Target, the AbiEi antitoxin C-terminal domain-containing protein from Nocardia: MKPGLAQVRDKQFGVFTGWQVLCEYSRAEMREQIDRGVWVRVFRGVYREADSPPTARLRLEAARLFLGVPALVAAYGTAAQLHGFPVRADHVTHVLGAHPARYARLIVHADPIDARALETIQGAVVTGAARTAVDVARTASRAEGLAVIEAAMREGVSHTALVVEWDAQRGRRGRGQADELIDAARAGAVCNPADGSGRPRAACAGGAHRARRSSVSANGSR

Starting minibinder, 65 residues: MSILFSEELAKSLLKKLLAAGKDPSSVEDVKKFFIENPGYDPDHPKMKNYGTAEEHVKIFKKLAQ

Backbone model:
Amino acid sequence: MKPGLAQVRDKQFGVFTGWQVLCEYSRAEMREQIDRGVWVRVFRGVYREADSPPTARLRLEAARLFLGVPALVAAYGTAAQLHGFPVRADHVTHVLGAHPARYARLIVHADPIDARALETIQGAVVTGAARTAVDVARTASRAEGLAVIEAAMREGVSHTALVVEWDAQRGRRGRGQADELIDAARAGAVCNPADGSGRPRAACAGGAHRARRSSVSANGSR
Amino acid sequence: MSILFSEELAKSLLKKLLAAGKDPSSVEDVKKFFIENPGYDPDHPKMKNYGTAEEHVKIFKKLAQ
């Protein structure tokens, strides 16, 4: 790959546009690389090298370039992947935008954007951990939704933060499922002796277990 | 805009423009270059992400230092 395109590829998380190619390559050279399968299309006018795995970050940057916008907000399964939550590998990229749109491998959701509930991960704007967990819990399978809520809680998202975010989702499809999964994840967390109990637990070794949030007295490291 | 933040890519584009006999300091010549290759008007509202002809002239001027 020619040096200018390689620099752009590396800055764009493994993707580059046909316009960027044509700054260094002829049309015939570009066509040859595509015909040989050395470069593969991610979206119309956006390419990756075949050897570059289409990670969530790569696909998000490809979506940004395809839509021609300065920034995108990753959402749902795409946001969950960026947070490191356990979701299935998905070929569809999910983002937020002003106008809903559906493409073969890209969905633009017209959900409200609360700037206070956004995070930055690897230079990408992403729905925050609580919002992401609730969004997945509303729309994914019950098993996947529960796994994502539990992963968010292990990363430090409180039950209160999940409930606040769930309350902000009034009238959204799947809100009832998200409520049930948040409750189920809390019940599972209570069964782990993290709060105030001196009793040993079957799945948890250790002595004094306290709520992570209140009156925790950590003393054993075994 | 993002296309021309790479110095190497901008250098390659400048070489193509000079090889086509265009003046990199002329907004009109830069516009004609893009209309001929790859075939769009850089000042068209839908092309805002690729930079205007004036923005390219500024980058080419910087590269000539």

The site centred on two helical stretches of the target, around Gly4 to Val8 and Trp19 to Glu24. The binder's first helix lay across both, while binder Pro38, Tyr40 and Tyr50 gathered around target Trp19. All structures were modelled, and binding effects were predicted from them rather than measured. Each step altered the template, the best design up to that point.

## Step 1: Glu8Tyr

Binder Glu8, in the first helix, rested against target Gln7. The complex bearing Glu8Tyr was predicted to be looser than the template's. No reliable binding mode emerged; the bulky ring may have fitted poorly against the target helix.

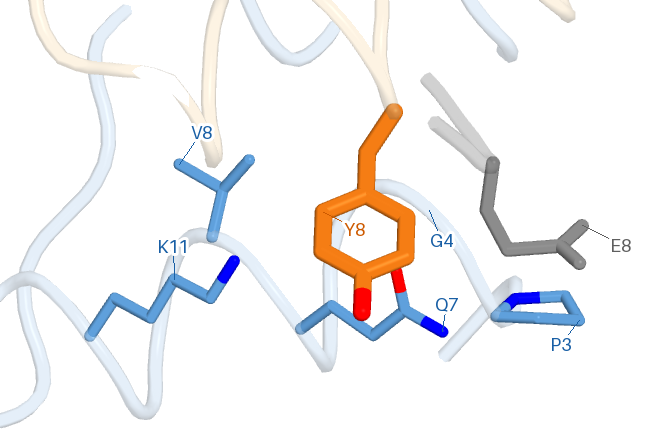
Glu8Tyr overlaid on the template pose near target Gln7 and Lys11, with the old side chain gray, the new one orange and target residues blue. Only one of the repeated predictions is pictured each time, with dashes for its possible hydrogen bonds; the text goes by what most predictions agree on, which may be fewer bonds.

## Step 2: Ile3Val + Ser12Ala + Tyr50Val

Binder loop residue Ile3 grazed target Trp19, Gln20 and Cys23; Ser12, in the first helix, hydrogen-bonded to target Glu24; and Tyr50, in the third, met target Trp19. The variant showed essentially no change in predicted affinity and was set aside. In a shifted pose, Ala12 lost the hydrogen bond but still touched Glu24, and Val50 still met Trp19. New packing of binder Asn49 against target Leu65 may have offset any loss.

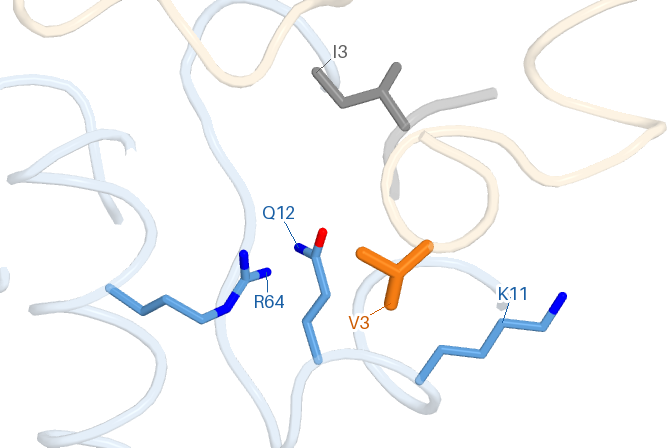
Ile3Val near target Lys11, Gln12 and Arg64, with the old binder overlaid on the new pose.

## Step 3: Leu9Gln + Lys16Phe + Pro38Leu

In the binder's first helix, Leu9 nestled among target Gly4, Val8, Gln20, Cys23 and Glu24, and Lys16 hydrogen-bonded to the target backbone at Leu22 and Tyr25. Pro38, in the second helix, contacted target Trp19, Leu22 and Arg27. The computed effect was a reduction in binding. The pose was uncertain. Phenylalanine cannot supply lysine's side-chain hydrogen bonds, but no single change could be blamed.

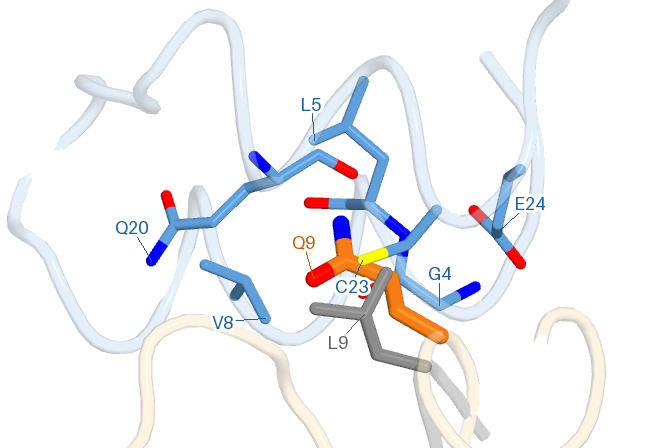
Leu9Gln overlaid on the template pose among target Gly4, Gln20 and Glu24.

## Step 4: Ile3Ala + Lys16Asp + Asn37Pro

Binder Ile3 touched the target only lightly, Lys16 bonded to its backbone, and Asn37, in the second helix, had no steady partner. The complex was expected to be looser than the template's, and its geometry was unresolved. Aspartate may suit backbone carbonyls poorly, and proline may have distorted the helix.

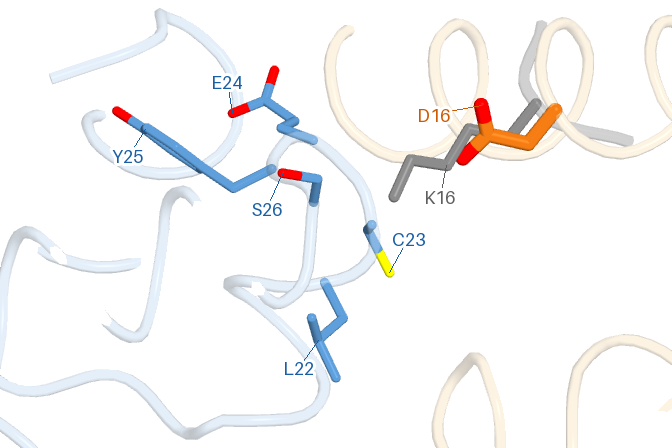
Lys16Asp overlaid on the template pose near target Leu22 and Tyr25.

## Step 5: Glu8Asn

This change shortened and neutralised the binder side chain beside target Gln7. The variant showed a loss in predicted affinity. It could not be placed reliably, so contacts offered no explanation.

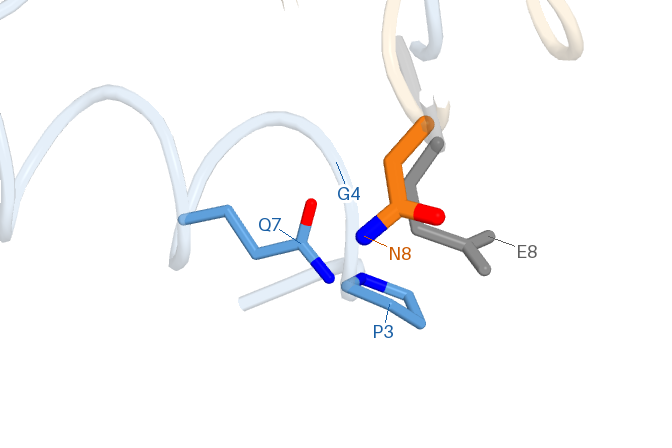
Glu8Asn overlaid on the template pose near target Pro3, Gly4 and Gln7.

## Step 6: Glu8Ile + Tyr40Ile + Asn49Met

Binder Glu8 met target Gln7, loop residue Tyr40 met target Trp19, and Asn49, in the third helix, brushed target Gly68. The predicted effect was an improvement, and all three changes entered the template. Ile8 spread over target Gly4, Gln7, Val8 and Lys11, Met49 settled against Gly68, and Ile40 made no steady contact. Binder Tyr50 gained packing and a hydrogen bond with target Thr17. Broader nonpolar contact plausibly helped, although no change was tested alone.

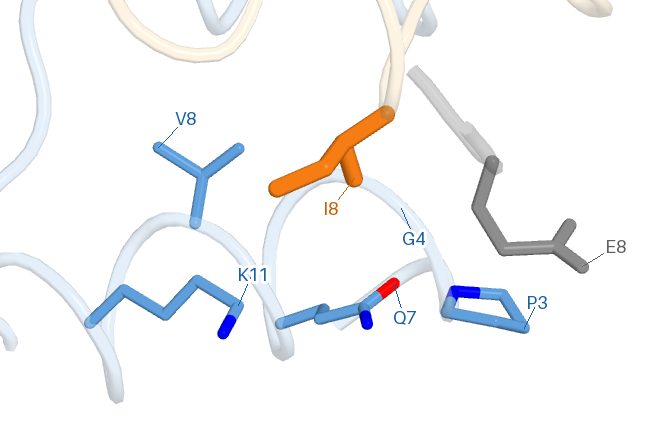
Glu8Ile beside target Gly4, Gln7, Val8 and Lys11.

## Step 7: Leu9Lys

Binder Leu9 sat between the two target helices, touching Val8 and Cys23 among others. The complex bearing Leu9Lys was predicted to be far looser. No dependable pose was found; burying a charge here probably cost more than nearby target Glu24 could repay.

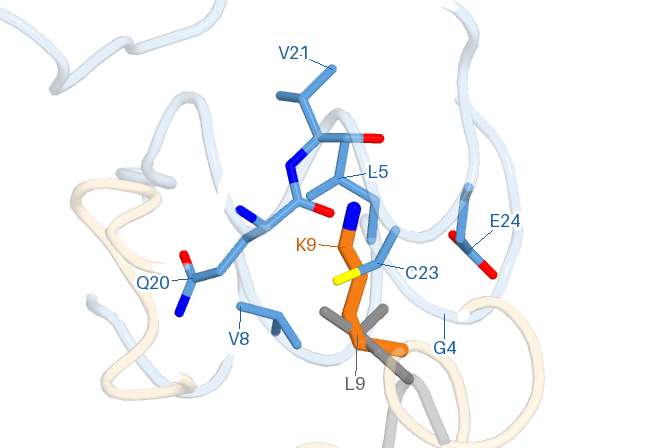
Leu9Lys overlaid on the template pose among target Val8, Cys23 and Glu24.

## Step 8: Phe5Leu + Phe34Trp + Tyr50Val

Binder loop residue Phe5 touched target Gln12; Phe34, in the second helix, touched target Trp19; and Tyr50 engaged target Thr17, Trp19 and Gln20. The variant showed a large loss in computed affinity, with no trustworthy pose. Resizing two neighbours of Trp19 may have spoiled the packing around it, though the three effects could not be separated.

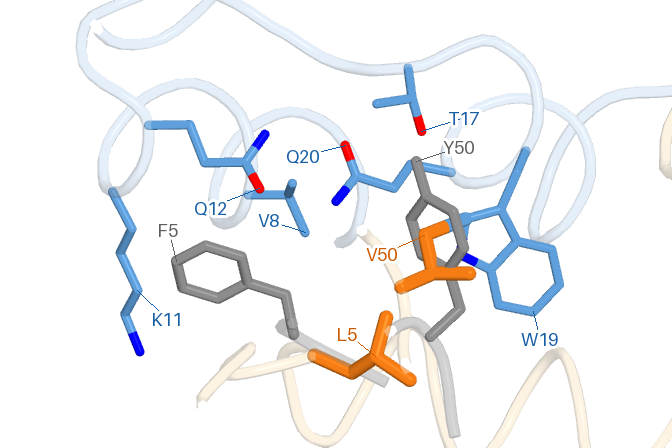
Tyr50Val and Phe5Leu with target Gln12, Thr17, Trp19 and Gln20.

## Step 9: Leu13Tyr

Binder Leu13, in the first helix, lay against target Cys23. The modelled effect was a large reduction in binding. The binder's placement became uncertain, perhaps because the longer, rigid side chain crowded a close nonpolar contact.

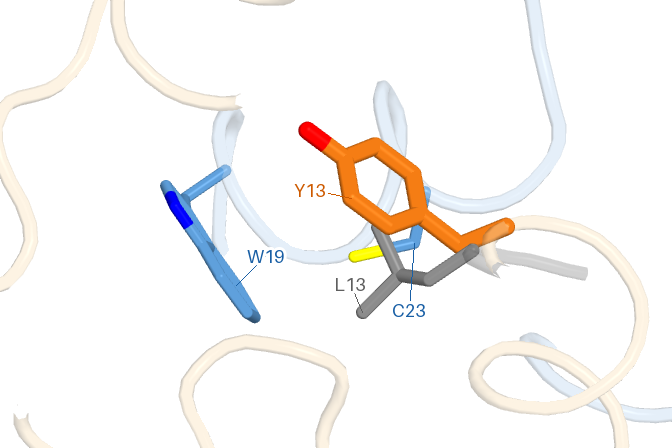
Leu13Tyr overlaid on the template pose near target Trp19 and Cys23.

## Step 10: Ser12Leu

Binder Ser12 touched and hydrogen-bonded to target Glu24. The complex was expected to be far looser with leucine, and no clear pose emerged. Since alanine had been tolerated within step 2, excess bulk seemed a likelier cause than the missing hydroxyl.

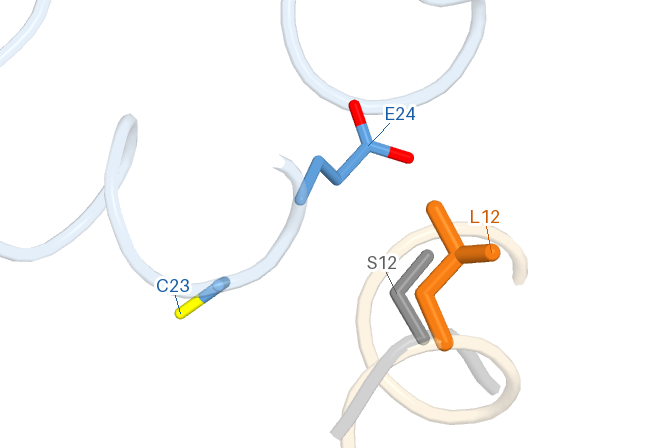
Ser12Leu overlaid on the template pose near target Cys23 and Glu24.

## Step 11: Tyr50Leu

Binder Tyr50 lay against target Thr17, Trp19 and Gln20 and hydrogen-bonded to Thr17. The variant showed a large loss in predicted affinity and lacked a reliable pose. Leucine offers neither a flat ring nor a hydroxyl. This template may have depended on tyrosine more than the starting design, which tolerated valine within step 2.

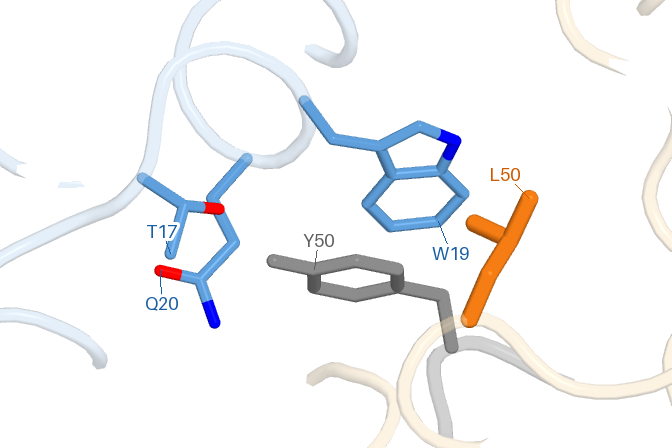
Tyr50Leu overlaid on the template pose near target Thr17, Trp19 and Gln20.

## Step 12: Phe5His + Leu13Tyr + Tyr50Leu

Binder Phe5 contacted target Gln12, Leu13 met target Cys23, and Tyr50 covered the patch around target Trp19. The computed effect was a large reduction, with the pose unresolved. Two of these changes had each been harmful alone, so little could be inferred about histidine.

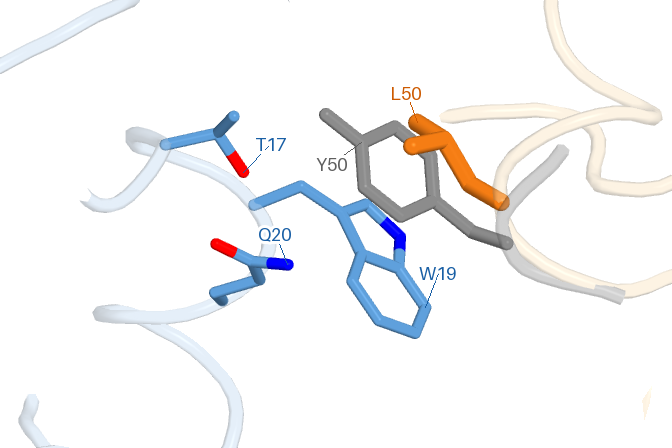
Tyr50Leu in the combined variant, overlaid on the template pose near target Thr17 and Trp19.

## Step 13: Pro38Phe

Binder Pro38 touched target Leu22, and its backbone hydrogen-bonded to target Arg27. The complex bearing Pro38Phe was predicted to be tighter, and the change was kept. Phe38 reached target Trp19 as well as Leu22, suggesting that the ring covered this hydrophobic patch more fully. The backbone bond to Arg27 now came from binder Asn37. Binder Lys16 gained contact with target Cys23, while binder Tyr50 reached target Leu65 and lost its bond to Thr17.

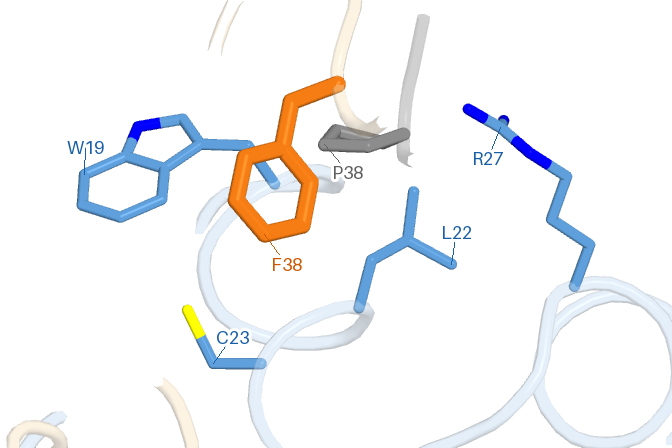
Pro38Phe with target Trp19, Leu22, Cys23 and Arg27.

## Step 14: Tyr50Leu

In the new template, binder Tyr50 rested on target Trp19 and Leu65. The variant showed a large loss in modelled affinity. Leu50 retained only Trp19, and binder Phe5 parted from target Lys11 and Gln12. Because this template already lacked the Thr17 bond, tyrosine's value probably lay largely in the reach and shape of its ring.

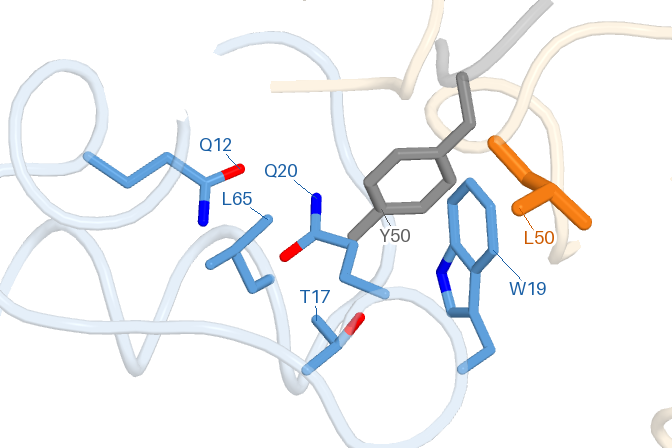
Tyr50Leu with target Thr17, Trp19 and Leu65.

## Step 15: Leu9Gln

Binder Leu9 was still surrounded by target Gly4, Val8, Gln20, Cys23 and Glu24. The predicted effect was an improvement, and the change joined the template. Gln9 kept contact with Gly4, Cys23 and Glu24 and added hydrogen bonds to Glu24 and the Gln20 backbone. The backbone of binder Leu4 also bonded to target Gln20, binder Phe5 moved from target Lys11 and Gln12 to Gln20 and Cys23, and binder Ile8 left target Gln7.

Glutamine apparently satisfied polar groups in the groove without burying a charge, as lysine would. The loss in step 3 may therefore have reflected the accompanying changes or the earlier template.

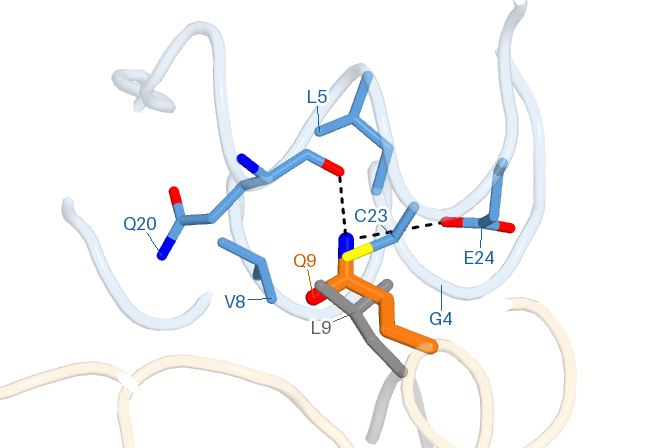
Leu9Gln among target Gly4, Gln20, Cys23 and Glu24.

## Step 16: Ser6Gln + Leu13Gly + Asn37Lys

Binder loop residue Ser6 skimmed target Gly4, Gln7 and Val8; Leu13 met target Cys23; and Asn37 hydrogen-bonded to target Arg27 and the Leu22 backbone. The complex was predicted to be far looser, with no dependable pose. Glycine removes packing and tends to destabilise helices, and lysine may have forfeited the Leu22 bond, but neither effect was isolated.

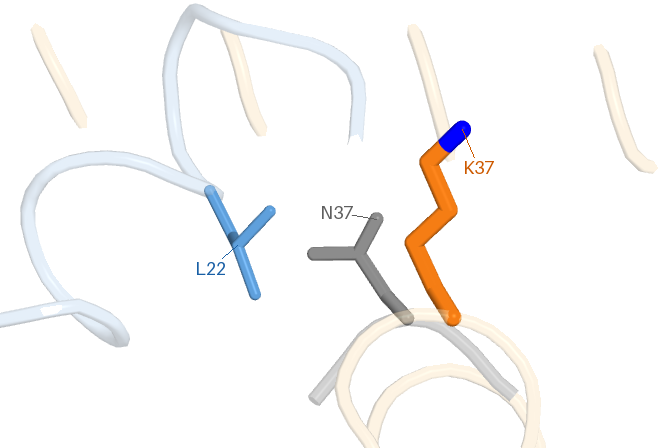
Asn37Lys overlaid on the template pose beside target Leu22.

## Step 17: Leu13Arg

Binder Leu13 still covered target Cys23. The variant showed a large loss in predicted affinity and could not be positioned reliably. Like tyrosine, arginine was probably too long and polar for this contact.

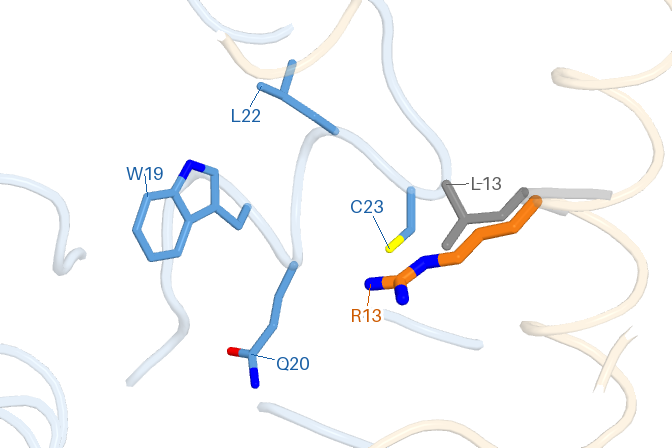
Leu13Arg overlaid on the template pose near target Trp19, Leu22 and Cys23.

## Final design and target preferences

The best design came from step 15 and carried Glu8Ile + Leu9Gln + Pro38Phe + Tyr40Ile + Asn49Met. Its interface was modelled with confidence, and its predicted binding was far better than that of the starting design.

Final sequence: MSILFSEIQAKSLLKKLLAAGKDPSSVEDVKKFFIENFGIDPDHPKMKMYGTAEEHVKIFKKLAQ

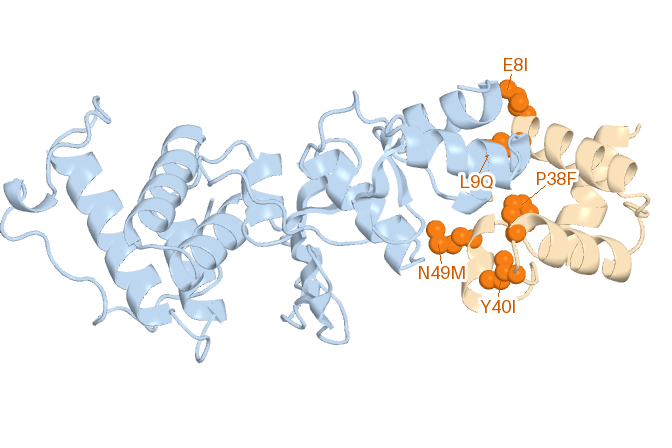
The final complex, with the target pale blue, the binder pale orange and side chains that differ from the start as orange spheres.

The predictions favoured aromatic rings at binder positions 38 and 50 around target Trp19, and a neutral hydrogen-bonding side chain at position 9, facing target Gln20 and Glu24. They also favoured leucine at position 13 over target Cys23 and a small residue at position 12. Binder Ile8, Ile40 and Met49 were supported only as a group. Binder Lys16 and Asn37 bonded to the target backbone at Leu22 and appeared worth keeping, though neither was changed alone.

The predictions disfavoured tyrosine or asparagine at binder position 8, lysine at 9, added bulk at 12, long polar or charged side chains at 13, and leucine in place of the ring at 50.